Designing a nanobody against holo-ACP synthase

An arginine on one helix of the target, holo-ACP synthase from Bradyrhizobium, meets both kinds of charge in the starting complex: the nanobody binder places a glutamate and an arginine of its own beside it. All structures and outcomes here are computed, by predicting each complex and scoring its interface, and none is measured.

Target sequence: MKRRGIRYLERLFTANEIDAGTNRRDAAGFFARRFAAKEACAKALGTGITGRVGWHDIDISTDGLGAPKIALSGGALRRARRLAPKDSKISAHVSFTTARGICLAIVVVEATAVSIERIS

Starting nanobody: QVQLQESGGGLVQAGGSLRLSCAASGNTSRISITGWYRQAPGKERELVASIYSDGRTYYADSVKGRFTISRDNAKNTVYLQMNSLKPEDTAVYYCAAAEVVGPNYRPLRPRDWDYWGQGTQVTVSS

In silico complex, binder last:
């Protein structure tokens, strides 16, 4: 990330993501992966980032073992529920892969009776 | 749709105690986190405490050791027990709730919360 101050980061990333990424050795790579994952998630939901599905509706974190995790809230979650059968369980999963300077993020959003497949 | 109703506010002497209640109604089974905000005149809303459906809690430094957040799932109600109250605790207290799918999300900005109550006034006199 270029040095543009906290206001730029706050447009794109949740407070949790900013806290986890600030002062890291490879901060730019850290935020680039999360940006890619948010875009992949929005595409899997069929909307892209819009007024209905915003940057802050999607949160990328790690668990205690370092595995990437994704949380949906607000407009992103409402969109996922509109795509899924009534009363189904929504879950989401994220994975990163890096090869030759390229970062690929894959996001899968699932419902118990229906799976939503992301294309990246 | 979720509706939140705060109660338990009022006037209390410094050093006293109050218990605020936030009763939730509607489709409440999906609420993942409930929190209390407060707003003093001329100041921004600040997060005071929050509780996840799994029981994890958060407290602002200014209230740690004095305030306790708790949940009664049978009543769909979240409580804020406020002890050792100070005049600087005077504010309108708001209940907020959000639905989240996935782990480790902690909403911190007021706009990150899906539902808000109307607020209850707490006044602590010297």
């Amino acid at each position: 990330m270029k040095r543009r101050g906290i206001r730029y980061l706050e447009r794109l990333f949740t407070a949790n993501e900013i806290d986890a990424g600030t002062n890291r050795r490879d901060a730019a790579g850290f935020f680039a992966r999360r940006f890619a994952a948010k875009e992949a998630c929005a595409k899997a939901l069929g909307t892209g980032i819009t007024g209905r599905v915003g940057w802050h509706d999607i949160d990328i974190s790690t668990d205690g073992l370092g595995a990437p995790k994704i949380a949906l809230s607000g407009g992103a979650l409402r969109r996922a529920r509109r795509l899924a059968p009534k009363d189904s369980k929504i879950s989401a999963h994220v994975s990163f892969t890096t090869a030759r300077g390229i970062c690929l993020a894959i996001v899968v959003v699932e419902a118990t009776a229906v799976s939503i497949e992301r294309i990246s | 749709q979720v509706q939140l109703q705060e109660s338990g506010g009022g006037l209390v002497q410094a050093g006293g105690s109050l218990r605020l209640s936030c009763a939730a109604s509607g489709n409440t089974s999906r609420i993942s986190i409930t929190g209390w905000y407060r707003q003093a005149p001329g100041k921004e809303r600040e997060l005071v405490a929050s509780i996840y459906s799994d029981g994890r809690t958060y407290y602002a430094d200014s209230v740690k050791g004095r305030f306790t957040i708790s949940r009664d799932n049978a009543k769909n109600t979240v409580y804020l027990q406020m002890n050792s109250l100070k005049p600087e605790d005077t504010a309108v207290y708001y209940c907020a709730a959000a639905e989240v799918v996935g782990p480790n999300y902690r909403p911190l900005r007021p706009r990150d919360w899906d539902y808000w109550g109307q607020g209850t006034q707490v006044t602590v006199s010297s």

Numbering runs sequentially along each chain, with no antibody scheme. Each variant is made from, and compared with, the parent sequence, meaning the best design so far. All replacements are in the binder's CDR3 loop, except at position 30 in CDR1.

The first variant combines R30Y and E99V, and is far inferior by the score. In the parent sequence, R30 lies against the like-charged target R81, while E99 forms a salt bridge with R81 and rests on target L77. The variant cannot be placed confidently on the target. Losing the salt bridge may outweigh any relief from repulsion.

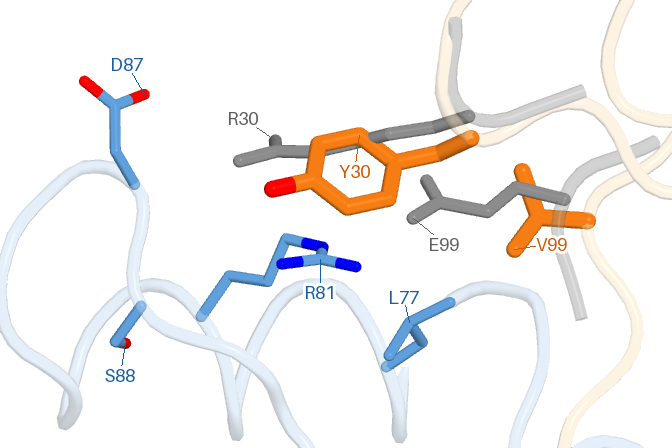
R30Y and E99V overlaid on the parent pose near target L77, R81, D87 and S88, with old side chains gray, new ones orange and target residues blue. Each close-up shows one of several predicted models, with close polar atoms joined by dashes; a bond that most other predictions lack is treated as absent in the text.

E99Q with P103V is also far inferior by the score. Glutamine removes the charge facing target R81, and valine replaces a rigid proline that lies against target K69. No reliable pose emerges, and either replacement could be responsible.

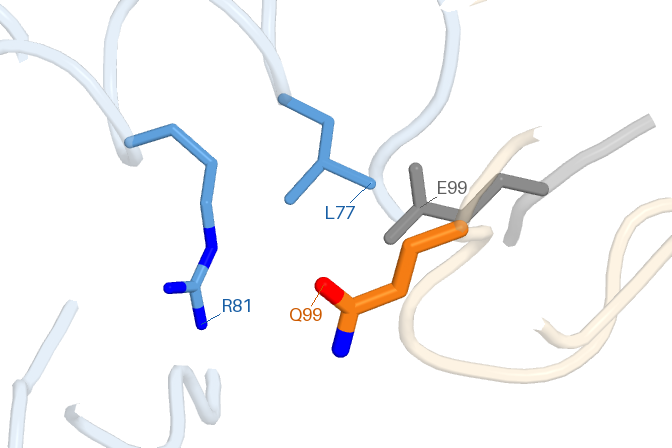
E99Q beside target L77 and R81.

Pairing R30Y with R109W leaves the score about level. Tyrosine still touches target R81. Tryptophan gives up arginine's hydrogen bond and packing with target H56, settling against target E10, T14 and A15. Elsewhere, binder R106 gains a backbone hydrogen bond to target N16, and binder E99 loses contact with target L77. The parent sequence stays. Since R30Y is tolerated here, E99V is the likelier problem in the first variant.

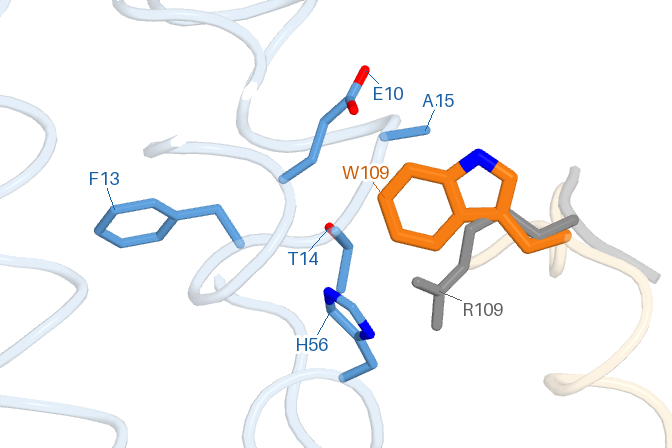
R109W among target E10, F13, T14, A15 and H56.

The variant carrying Y105S and R109L is inferior by the score. Serine lacks the ring that lies on target D59, and leucine's side chain cannot hydrogen-bond to target H56. Both losses are plausible causes, but the pose is too uncertain to show new contacts.

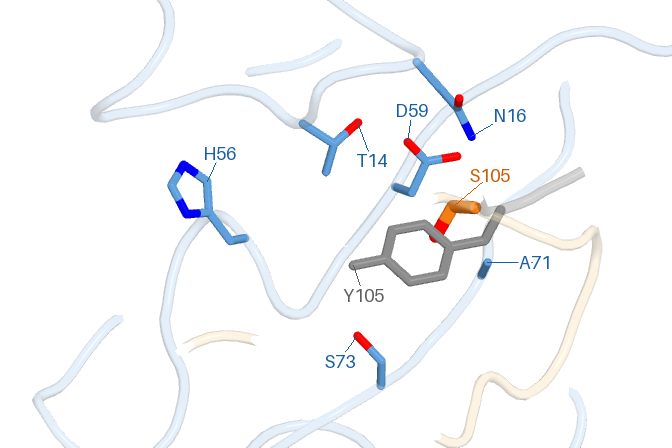
Y105S near target T14, N16, H56 and D59.

A98L alone is superior by the score. Alanine has no steady target contact, and the larger leucine only grazes S73 in a target loop. So faint a contact does not explain the gain. A98L joins the parent sequence.

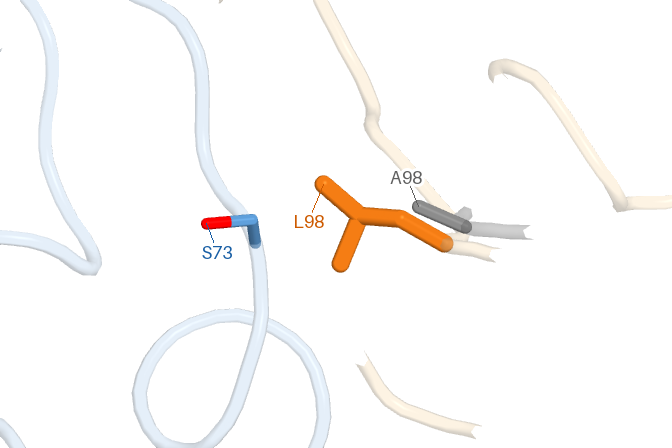
A98L beside target S73.

Together, G102N and R109F give a variant far inferior by the score, with no dependable placement. Binder G102 brushes I70 and A71 on a target strand, where there may be little room for a side chain. Phenylalanine also cannot supply arginine's hydrogen bond to target H56.

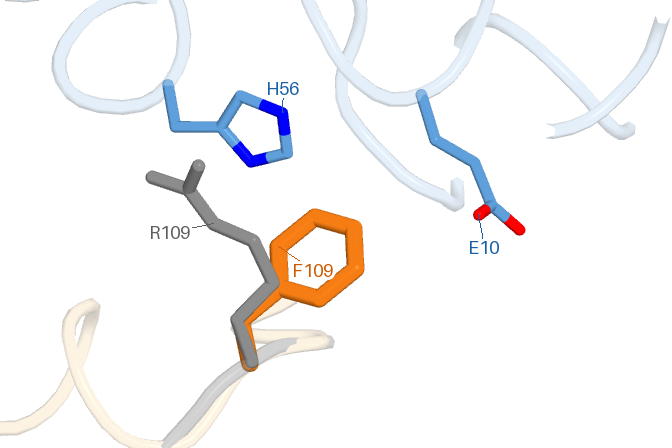
R109F overlaid on the parent pose near target E10 and H56.

Next come Y105H and L108R, a pair that is superior by the score. In the current parent sequence, Y105 contacts target T14 and D59 and hydrogen-bonds to the backbone of target H56; the smaller histidine ring sits against target N16 and D59. Binder L108 touches target E10 and A15, whereas arginine keeps A15 and forms a salt bridge with target D19. Binder L98 also settles onto target S73. The new charge pair may help, though neither replacement is tested alone. Both are carried forward.

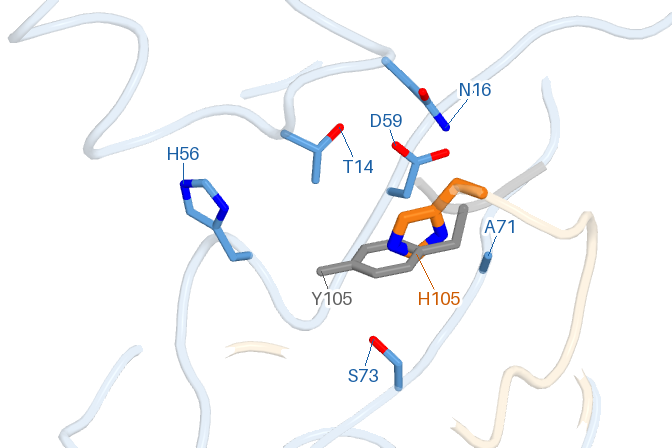
Y105H near target T14, N16, H56 and D59.

E99P with R109Y proves far inferior by the score, and its position on the target is unresolved. Proline removes the charge paired with target R81 and constrains the backbone, while tyrosine replaces the arginine lying on target H56. The result fits a need for glutamate at 99 without isolating it.

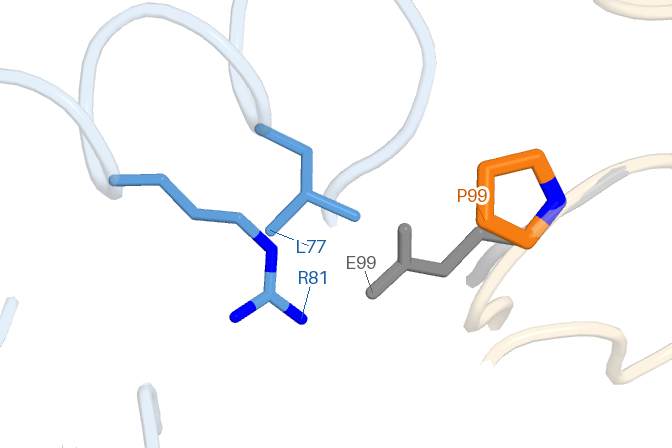
E99P overlaid on the parent pose beside target L77 and R81.

With G102V and D114V, the design is again far inferior by the score. Branched valine may crowd target I70 and A71 where glycine fits, and the second valine cannot keep aspartate's salt bridge with target R78. No trustworthy pose is available to separate these explanations.

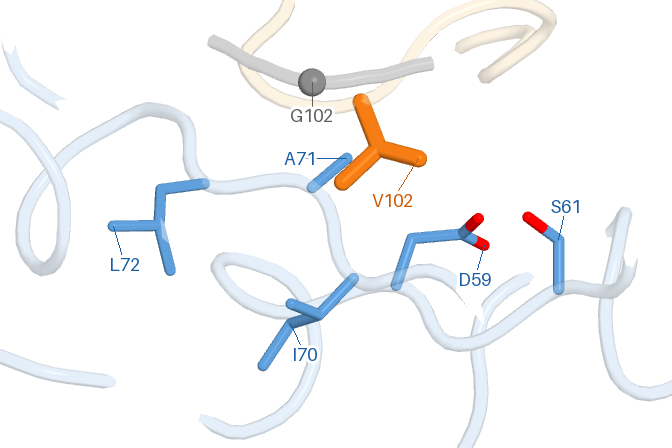
G102V overlaid on the parent pose near target D59, S61, I70, A71 and L72.

The combination of E99K and V101T is far inferior by the score. Binder V101 pairs its backbone with target L72 through a hydrogen bond and nestles against target L77 and I90. Threonine would bring a hydroxyl to that nonpolar patch, and lysine a positive charge toward target R81. Both look unfavorable, although the variant's contacts cannot be assigned.

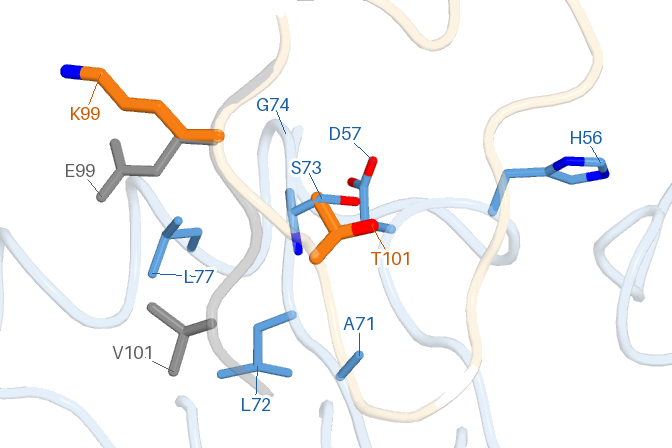
V101T and E99K overlaid on the parent pose near target L72, S73, G74 and L77.

By itself, P103M is inferior by the score. Proline fits against target K69 and A71, while methionine only skims these and target S61 and I70. Binder R106 gains a backbone hydrogen bond to target N16, but binder L98 loses its packing on target S73. A compact, rigid ring appears to suit this strand surface better than a flexible chain.

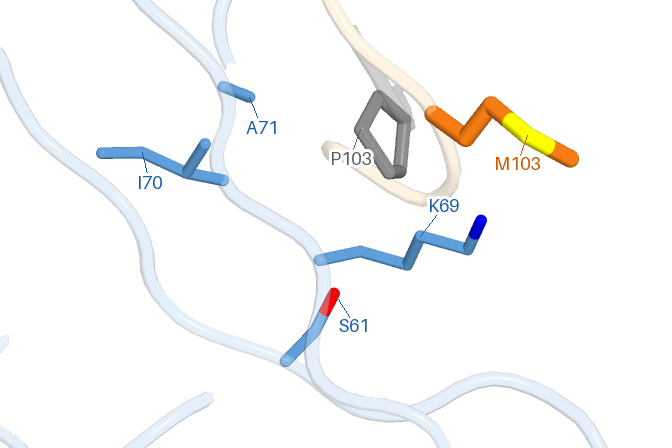
P103M beside target S61, K69, I70 and A71.

The single replacement D112L is far inferior by the score. Aspartate hydrogen-bonds to target H56, which leucine's side chain cannot do, and the prediction no longer settles on a convincing pose. This polar contact probably helps position the loop.

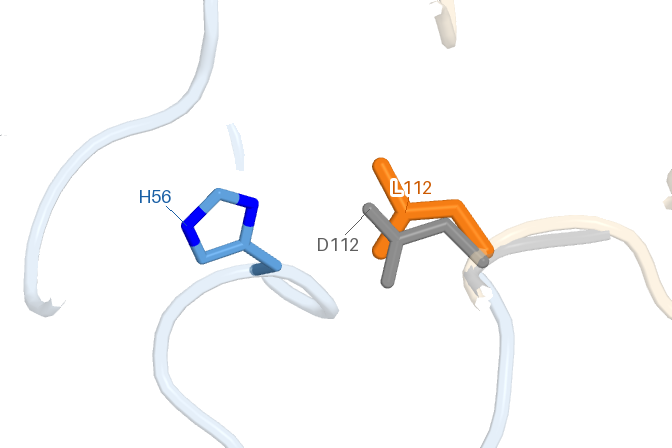
D112L overlaid on the parent pose beside target H56.

V101I with N104L is superior by the score. Isoleucine keeps the backbone hydrogen bond to target L72 and the contact with target L77, but loses target I90. Neither asparagine nor leucine at 104 touches the target steadily, and binder L98 loses its packing on target S73. The contacts do not account for the improvement. Both replacements enter the parent sequence.

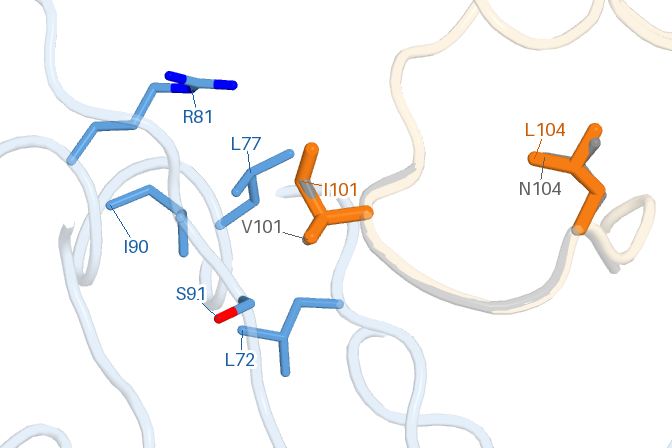
V101I and N104L with target L72, L77, R81, I90 and S91.

E99D, made alone, is far inferior by the score. Like glutamate, aspartate touches target L77 and forms the salt bridge with target R81, so no lost contact explains the drop. Being one carbon shorter, it may reach these partners with poorer geometry.

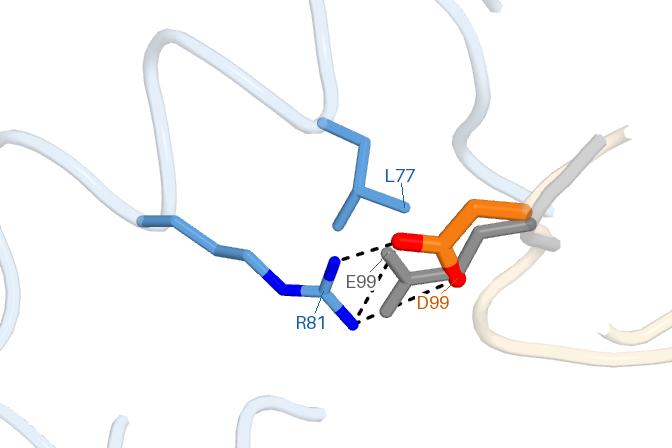
E99D beside target L77 and R81.

R109N plus D114G is inferior by the score. Neither new residue holds a steady target contact, so the hydrogen bond and packing with target H56 disappear along with the salt bridge to target R78. Binder L98 regains its packing on target S73, apparently too little to compensate.

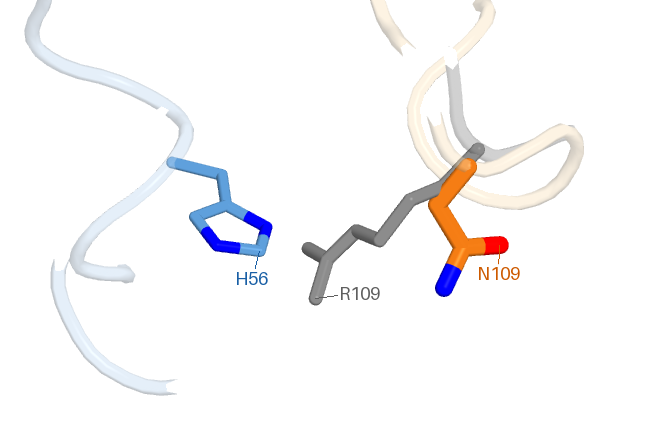
R109N near target H56.

The best design therefore carries A98L, V101I, N104L, Y105H and L108R. It is far superior to the starting nanobody by the score, and its interface is predicted with moderate confidence.

Final nanobody: QVQLQESGGGLVQAGGSLRLSCAASGNTSRISITGWYRQAPGKERELVASIYSDGRTYYADSVKGRFTISRDNAKNTVYLQMNSLKPEDTAVYYCAALEVIGPLHRPRRPRDWDYWGQGTQVTVSS

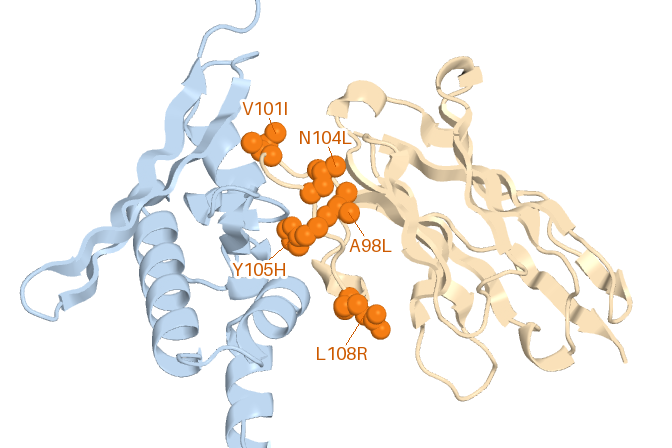
The final complex, with the target pale blue, the binder pale orange and side chains that differ from the start as orange spheres.

For this target, the predictions favor a CDR3 that meets the helical arginines with acids: binder E99 for target R81 and, less directly tested, binder D114 for target R78. Length seems to matter as well as charge at 99, since even aspartate fares poorly. Along the target strand, they favor a nonpolar residue at binder 101, bonded by its backbone to target L72 and touching L77, followed probably by glycine at 102, then proline at 103.

Near target H56, the predictions favor keeping binder D112, although its hydrogen bond is not a steady feature of the final model. Binder R109 also suits H56, though one variant tolerates tryptophan there. Binder H105 and R108 are favored as a pair, the first lying on target N16 and D59 and the second on A15, without the D19 salt bridge in the final model. Leucine at binder 98 helps for unclear reasons. The changes to avoid are removing the loop's interface acids, shortening E99 and putting larger side chains in place of its glycine and proline at 102 and 103.